# Notes on a nanobody against a DUF1573 domain-containing protein

The binder covers a strongly basic patch of the target. Lysines K60, K62, K100 and K103 and arginine R99 sit on strands, and beside them lies a greasy strip made of V30, L115 and I117. K29, S64 and C65, on loops, fill in the edges. The target is a DUF1573 domain-containing protein from a Calditrichota bacterium, and the sequence used may be only one domain of it.

Target sequence: MRYLLLVMITFWGFSSSLLAQQIQFLHPKVLDMGEVLQGNVIEGEIKFVNTGDGVVEIEKIKPSCGCTTVPPGKMNYASGDTAVIPFKINTKSFQGIIRKSIKITFKNVEPKSELIIIQANVLTEVKVAPRFLNFQSVPFNPDTTFTQFLEIENTSKKPVNITKIYTKSPYLKIIPTTATIPPGKSQLIRVELNPAQPGRLNNTIKIETDHPTQKQFTIPVFIFVQQKKS

The binder is a nanobody, a single antibody domain that mostly makes contact through three loops, CDR1 to CDR3. Numbering is sequential along each chain, not an antibody scheme.

Starting binder: QVQLAETGGGLVQPGGARTLSCAASESISRMVLMGWYRQAPGKPRELVAEIDDDDDTDYGDSLKGRFTISRDNAANTVNLQMNNLAPEDTALYYCNAYLVRRNRLYPYWGQGTQVTVSS

Backbone model:
């Protein structure tokens, strides 16, 4: 009976891979941050414990995009230490379900890399449709207008003020240029093109709001005015 | 179960070029990370290149510039362009992908495609 225990002790001839340090994450690999308003910063922490006998060494921490930041920090953790790796995610350019990754590469842990996914549902409360206007090829005529519409929807529980709607184009007129949109309502914006110059007259419409996180929208406008001959 | 199928391997002359392609049985737009790994005889598997769902990339040491990973959403493939190949690039090349399903992270691997650079 005791000889079997001595045989197990003589099994120290493991490959060097059995000497790799060990960690245990203190959360699931998918961190669900829930619902977040667009424009808010998601803040959280990756946490693991060094459960091995030696020092855990991090080689690098790589977030999936420039929207995700991990500040510089401690890269070596003694036996029994808890690592706390803070992160921030900018949600300004996202809508709906997002999944952003942070890859932690170790020098001396198996597996060499661990992938942590931060998941959230990014909500919007101000919606502009369509996302662009296309005045297809129109005839040259300085005495007329062609009309398209934007719709600005407020799905929040508070009024939203449209403080300014503008363009640099002298060929576009916007009506109205301000509005107050009650909760759950929409505002129709009329965009009139005066085709008073031939050629490509592309421009943008900019919309400014008092919404705390959705302050600005840019709407491309594609315009081609035919030559006046023939 | 996601299936990954690698193509484009074979015999290549030194200094040559080759493109590997990885087709997936589900939309690659659902993958949080996809990439290529390689394993030469007697060596551990190593990262070659990876691309995430924002088209951000990472490469194995000394491979950036010679190797380029890209996503083709229309073909539903992740491609590896390999230039200026040398005998040390001889390996079995594996496609890899990560998918989040029911708040769990699942890895998937292809069977691999052999690239052999003659001397």
């Amino acid at each position: 009976m005791r000889y079997l225990l001595l045989v197990m002790i003589t099994f120290w001839g493991f490959s060097s891979s059995l000497l790799a340090q060990q960690i245990q994450f203190l959360h699931p690999k998918v961190l669900d941050m829930g619902e977040v308003l667009q424009g808010n910063v998601i803040e959280g922490e990756i946490k693991f414990v060094n459960t091995g006998d030696g020092v855990v060494e991090i080689e690098k921490i790589k977030p999936s995009c420039g929207c995700t930041t991990v500040p510089p920090g401690k890269m070596n953790y003694a036996s029994g230490d808890t690592a706390v790796i803070p992160f921030k995610i900018n949600t300004k350019s996202f809508q709906g379900i997002i999944r952003k990754s942070i890859k932690i590469t170790f020098k001396n842990v198996e597996p060499k890399s661990e992938l942590i996914i931060i998941q959230a549902n990014v909500l919007t409360e101000v919606k502009v449709a369509p996302r662009f206007l296309n005045f297809q090829s129109v005839p040259f005529n300085p005495d007329t207008t062609f009309t398209q519409f934007l719709e600005i929807e407020n799905t929040s529980k508070k009024p939203v003020n449209i403080t300014k709607i503008y363009t640099k184009s002298p060929y576009l007129k916007i009506i109205p240029t301000t509005a107050t949109i009650p909760p759950g309502k929409s505002q129709l914006i009329r965009v009139e093109l005066n085709p008073a110059q031939p050629g490509r007259l592309n421009n943008t419409i900019k919309i400014e709001t008092d919404h705390p996180t959705q302050k600005q929208f840019t709407i491309p406008v594609f315009i081609f005015v035919q030559q006046k001959k023939s | 179960q996601v299936q990954l199928a690698e193509t484009g391997g074979g015999l290549v002359q030194p200094g040559g070029a080759r493109t590997l392609s990885c087709a997936a049985s589900e939309s690659i737009s659902r993958m949080v990370l996809m990439g290529w790994y390689r394993q030469a005889p007697g060596k551990p598997r190593e990262l070659v290149a990876e691309i995430d769902d924002d088209d951000d990339t990472d490469y194995g040491d000394s491979l950036k510039g010679r190797f380029t990973i890209s996503r083709d959403n229309a073909a539903n493939t992740v491609n590896l362009q390999m230039n200026n190949l040398a005998p040390e690039d001889t390996a079995l090349y594996y496609c890899n992908a990560y998918l989040v399903r029911r708040n769990r992270l699942y890895p998937y691997w292809g069977q691999g495609t052999q690239v052999t650079v003659s001397s």

Everything here, structures and shifts in binding alike, was computed and not measured, so whether any of these designs really binds is unknown.

In the starting model, CDR2 supplied the acids: E50 paired with the target's K103, D54 with K100, D56 with K62 and D58 with K60. V32 and L33 in CDR1, and Y98, V100 and L105 in CDR3, covered the greasy strip. Each design below was made from the running best at that point, which at first was this starting binder.

## 1. D56Q + L105F

D56, in CDR2, formed a salt bridge with the target's K62. L105, in CDR3, packed against K29, L115 and I117. The mutations made the first residue neutral and gave the second an aromatic ring.

Now, when it comes to D56Q + L105F, binding to the target was predicted to get much worse, so the starting binder stayed the running best. The model gave no placement of the new side chains that could be trusted. One possibility is that the bulkier phenylalanine didn't fit where leucine had been, but the two mutations can't be separated.

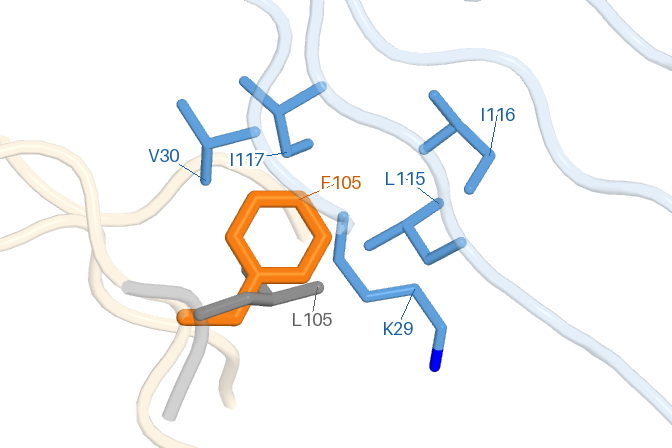
Close-up of L105F laid onto the earlier design's pose, with the old side chain gray, the new one orange and the target's residues, including K29, L115 and I117, blue. These views use one predicted model apiece and draw its polar contacts as dashes; the text counts only contacts that most of the models share.

## 2. D56G + R104P

This design removed the D56 side chain, and with it the salt bridge to K62. It also put proline in place of R104, a CDR3 residue that made only slight contact with the target's V30.

The D56G + R104P variant of the binder was predicted to lose a great deal of affinity, and the running best was unchanged. Again there was no reliable pose to read. Glycine has no side chain to offer K62, which may be part of the cost, though R104P could be just as responsible.

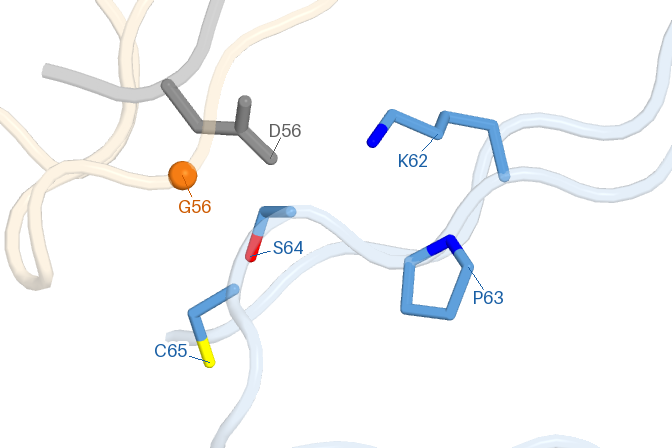
Close-up of D56G, with the target's K62, P63, S64 and C65 drawn.

## 3. L33K + D56Y

L33, in CDR1, packed on the target's L115, and D56 still held its salt bridge with K62. The mutations put a lysine at the first position and a tyrosine at the second.

Carrying L33K + D56Y, the binder was probably no different from the running best, going by the prediction, and the starting binder was kept. K33 still packed on L115, while Y56 gave up the salt bridge and lay against S64. That new contact may have made up for the lost charge pair.

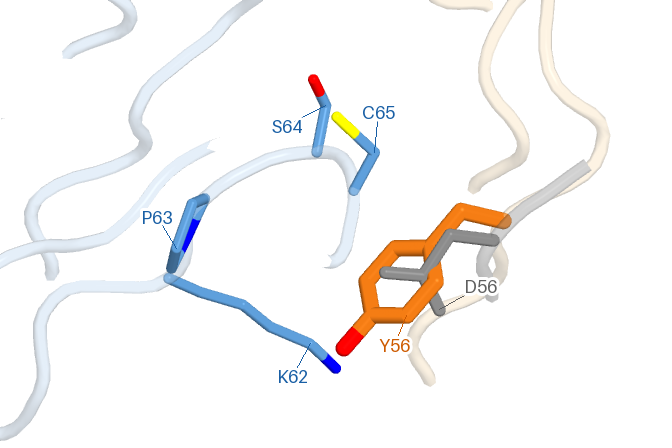
Close-up of D56Y, with the target's K62, P63, S64 and C65 drawn.

## 4. T57I + D58G

These CDR2 neighbors both worked on the lysines. T57 made a hydrogen bond to K62 through its backbone, while D58 formed a salt bridge with K60 and packed on K62.

Once T57I + D58G were made, the binder was expected to grip the target more loosely than the running best did, so it was not carried forward. Neither new residue kept a lasting contact, and E50 no longer packed on K103. Some contacts appeared elsewhere: Y37 bonded to K103, D52 to S64, and D56 rested on C65. They evidently didn't compensate, perhaps because K60 had lost its acidic partner.

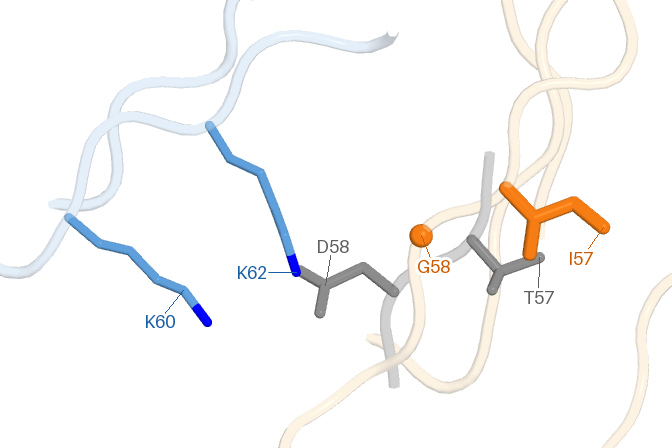
Close-up of T57I and D58G, with the target's K60 and K62 drawn.

## 5. D54I + T57D

D54, in CDR2, formed a salt bridge with the target's K100. T57 held its backbone hydrogen bond to K62. Here the acid became a greasy isoleucine, and the threonine became an acid.

From what the model said, D54I + T57D likely diminished binding, and the starting binder remained the one to beat. D57 kept the backbone bond to K62. I54 packed on C65 but could no longer pair with K100, and that lost charge pairing is a plausible reason for the drop.

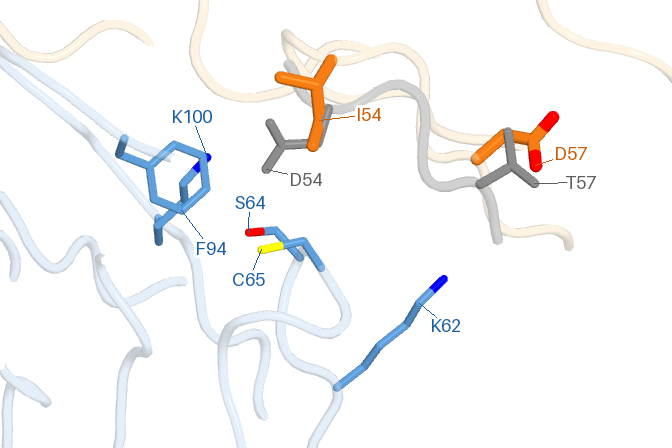
Close-up of D54I and T57D, with the target's K62, S64, C65, F94 and K100 drawn.

## 6. D54E + D58N

D54E kept the negative charge facing K100 but on a longer side chain. D58N kept roughly the size of the residue facing K60 and K62 but dropped its charge.

Carrying D54E + D58N, the binder was modelled as forming an interaction with the target far weaker than that of the running best, which stood. No dependable pose came out, so the new contacts are unknown. A neutral asparagine can't form a salt bridge with K60, which may have contributed.

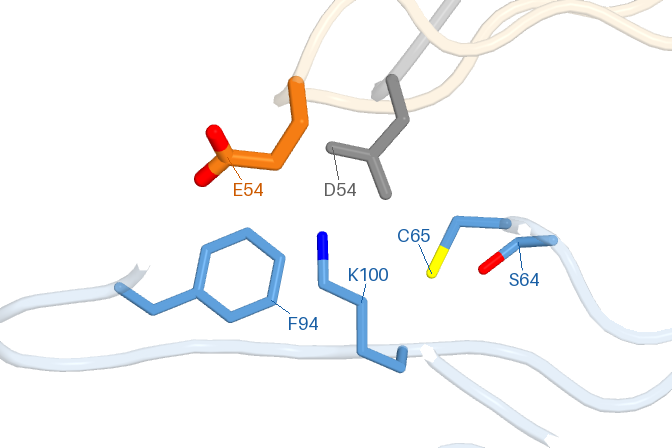
Close-up of D54E, with the target's S64, C65, F94 and K100 drawn.

## 7. L33F + D54P

L33 packed on L115 and D54 paired with K100. The mutations brought in a larger aromatic residue at the first position and a proline at the second.

When it comes to L33F + D54P, binding was predicted to get much worse, and the design was dropped. The model couldn't place either residue with confidence. Proline carries no charge to set against K100, a likely handicap, but the share owed to L33F is unclear.

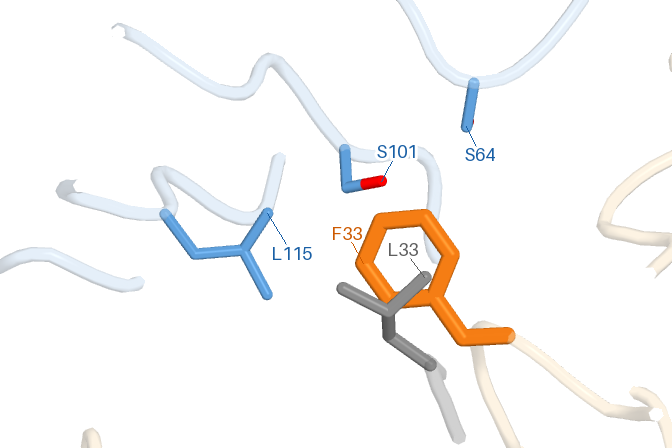
Close-up of L33F, with the target's S64, S101 and L115 drawn.

## 8. V100P + L105I

Both residues belong to CDR3's greasy face. V100 packed on V30, R99 and I117, and L105 on K29, L115 and I117.

The V100P + L105I variant was predicted to lose much of its affinity, leaving the running best as it was. With no trustworthy pose, the contacts can't be compared. Proline restricts the backbone, so it may have disturbed the loop's shape.

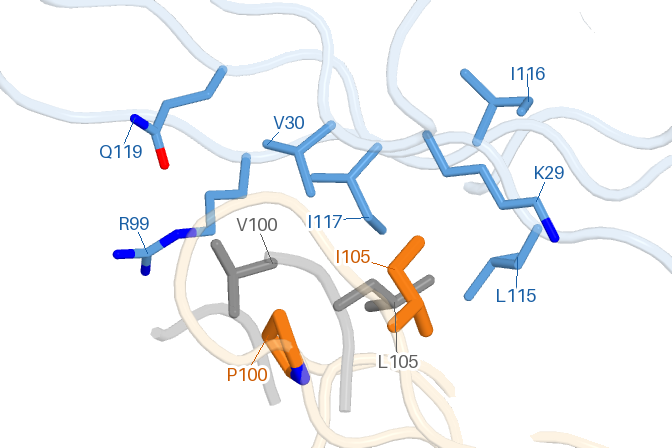
Close-up of V100P and L105I, with target residues including V30, R99, L115 and I117 drawn.

## 9. D58A + Y98E

D58 formed its salt bridge with K60 and packed on K62, while Y98, in CDR3, packed on L115. Alanine took the place of the acid, and glutamate that of the tyrosine.

Carrying D58A + Y98E, the binder was probably a much weaker one than the running best, according to the prediction, and the starting binder stayed in place. The new contacts couldn't be resolved. A charged glutamate is a poor match for greasy L115, which may explain some of the loss.

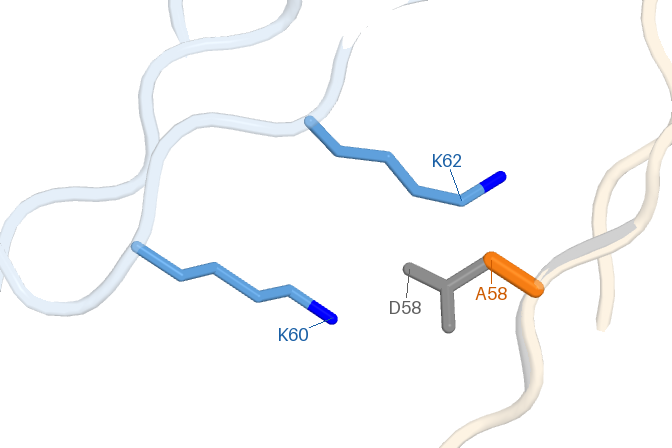
Close-up of D58A laid onto the earlier design's pose, with the target's K60 and K62 drawn.

## 10. R104Y + L105I

R104 made only slight contact with V30, whereas L105 packed on K29, L115 and I117. The mutations introduced an aromatic residue and a differently branched greasy one.

Once R104Y + L105I were made, the binder was expected to grip the target far more loosely than the running best did, so nothing was carried forward. There was no solid pose to inspect, and the contacts therefore offer no explanation.

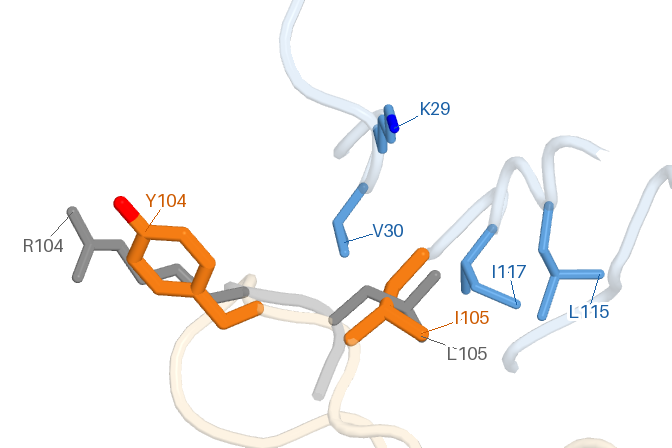
Close-up of R104Y and L105I, with the target's K29, V30, L115 and I117 drawn.

## 11. R104K + L105I

This design used the same isoleucine at 105, this time beside a lysine that preserved the positive charge of R104.

From what the model said, R104K + L105I likely diminished binding, and the starting binder was retained. K104 still only grazed V30. I105 kept all of leucine's contacts and added V30, and Y37 gained a hydrogen bond to K103. On contacts alone this should have looked fine, so they don't explain the result.

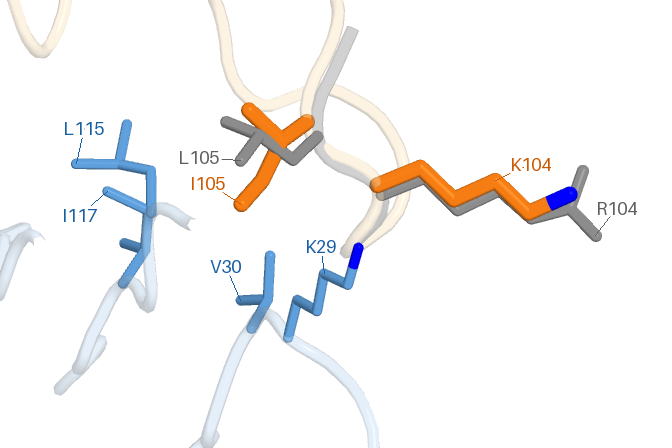
Close-up of R104K and L105I, with the target's K29, V30, L115 and I117 drawn.

## 12. D53N + R104E

D53, in CDR2, made slight contact with the target's R99, and R104 did the same with V30. One mutation neutralized an acid, and the other turned a positive residue negative.

Carrying D53N + R104E, the binder was modelled as forming a stronger interaction with the target than the running best did, and it became the new running best. N53 made a hydrogen bond to the backbone of R99, E104 still only grazed V30, and Y37 bonded to K103. The new bond at R99 may have helped, but R104E came with it and could deserve some of the credit.

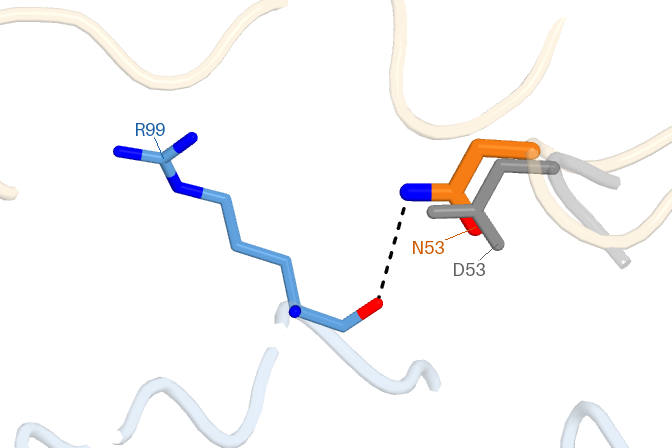
Close-up of D53N, with the target's R99 drawn.

## 13. Y98H + V100L

From here, N53 and E104 were part of the background. Y98 packed on L115, and V100 on V30, R99 and I117. The mutations replaced them with a smaller, more polar ring and a longer greasy chain.

When it comes to Y98H + V100L, binding was predicted to get much worse, and the D53N + R104E binder was kept. No pose was firm enough to show what the new residues touched. Histidine is more polar than tyrosine and may suit L115 less well.

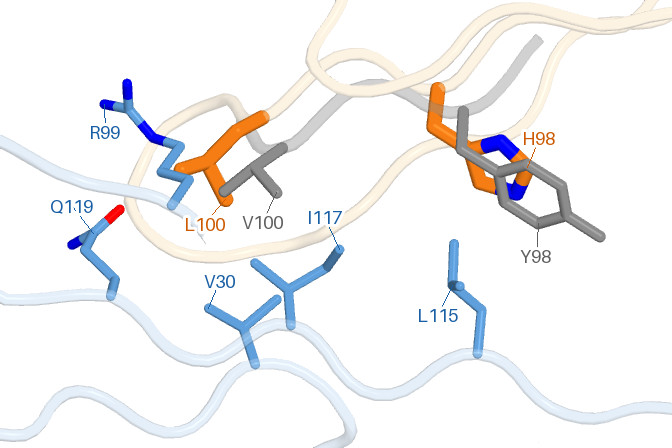
Close-up of Y98H and V100L, with target residues including V30, R99, L115 and I117 drawn.

## 14. D58W + L105M

D58 served K60 and K62, and L105 packed on K29, L115 and I117. The mutations swapped the acid for a large aromatic residue and the leucine for a more flexible methionine.

The D58W + L105M variant was predicted to lose a large part of its affinity, so the running best didn't move. The model offered no pose worth interpreting. Tryptophan has no negative charge for K60, which is one likely problem.

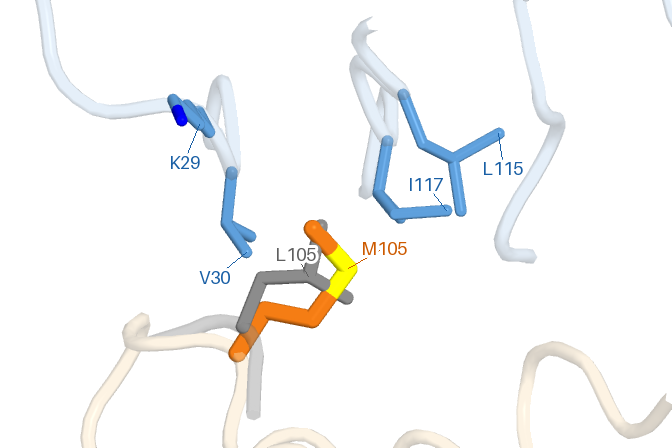
Close-up of L105M, with the target's K29, V30, L115 and I117 drawn.

## 15. E50Q + D52Y

E50, in CDR2, packed on K103 and formed a salt bridge with it. D52, nearby, made slight contact with S64. Both acids became neutral, one of them also large and aromatic.

Carrying E50Q + D52Y, the binder was probably weaker than the running best, by the model's reckoning, and was set aside. Y52 packed on S64 and S101, but Q50 hardly met K103. D58 moved its salt bridge from K60 to K62 and K103, D54 bonded to S64, and the contacts from L33 to L115 and from Y37 to K103 disappeared. Losing E50's charge opposite K103 may have set off part of this.

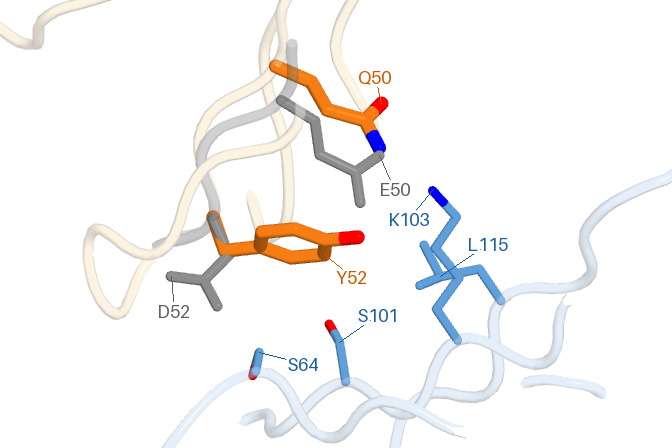
Close-up of E50Q and D52Y, with the target's S64, S101, K103 and L115 drawn.

## 16. S29L + D52N

S29, in CDR1, had no lasting contact with the target, and D52 made slight contact with S64. The mutations gave a greasy residue at 29 and a neutral one of similar size at 52.

Once S29L + D52N were made, the binder was expected to grip the target more tightly than the running best did, and it took over as the running best. L29 still touched nothing steadily. N52 packed on S64 and made a hydrogen bond to its backbone. T57 gained a backbone bond to K62, while Y37 lost its bond to K103. The contacts at S64 are the likeliest visible source of the gain, though S29L can't be ruled out.

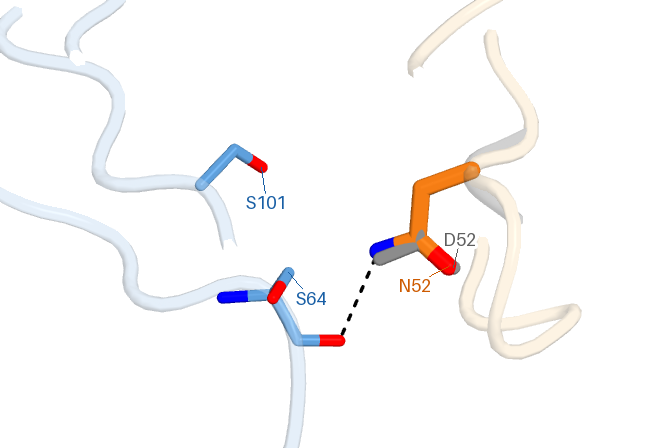
Close-up of D52N, with the target's S64 and S101 drawn.

## The overall best

The last design was also the best overall. It carried S29L, D52N, D53N and R104E, and was predicted to bind far better than the starting binder, with moderate confidence in the modelled interface.

Final binder: QVQLAETGGGLVQPGGARTLSCAASESILRMVLMGWYRQAPGKPRELVAEINNDDDTDYGDSLKGRFTISRDNAANTVNLQMNNLAPEDTALYYCNAYLVRRNELYPYWGQGTQVTVSS

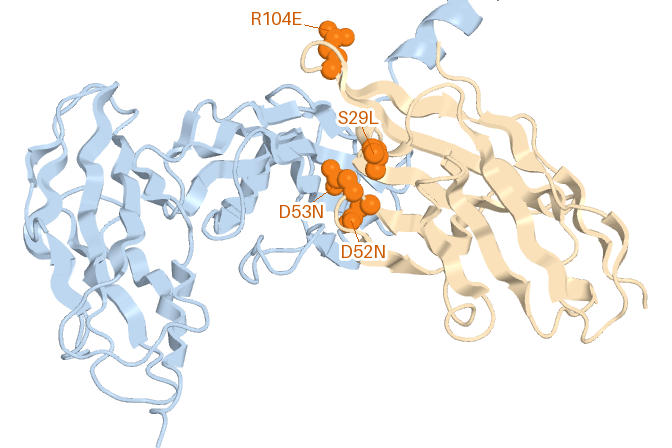
The whole final complex, with the target pale blue, the binder pale orange, and the side chains that differ from the start shown as orange spheres.

## What this target seems to want

The predictions favor acids facing the lysines: E50 for K103, D54 for K100 and D58 for K60. Every replacement tried at these positions came out worse, even glutamate at 54, though always alongside a second mutation. D56 pairs with K62 but looks less strict, since tyrosine held level there in one design while glutamine and glycine appeared in much weaker ones.

More negative charge isn't always better, however. At 52 and 53, asparagine appeared in both improved designs, bonding to the backbones of S64 and R99. Tyrosine at 52 did not share that success.

Against V30, L115 and I117, the predictions favor keeping Y98, V100 and L105. Avoid proline at 100 and charged or more polar residues at 98. Even close relatives of leucine at 105 came with losses, for reasons the contacts don't show. L33 tolerated lysine, but phenylalanine appeared only in a much weaker design.

At 104, glutamate came with a gain, while proline, tyrosine and lysine came with losses. A negative charge may suit this basic surface, but no design tested it alone, and the same doubt hangs over leucine at 29.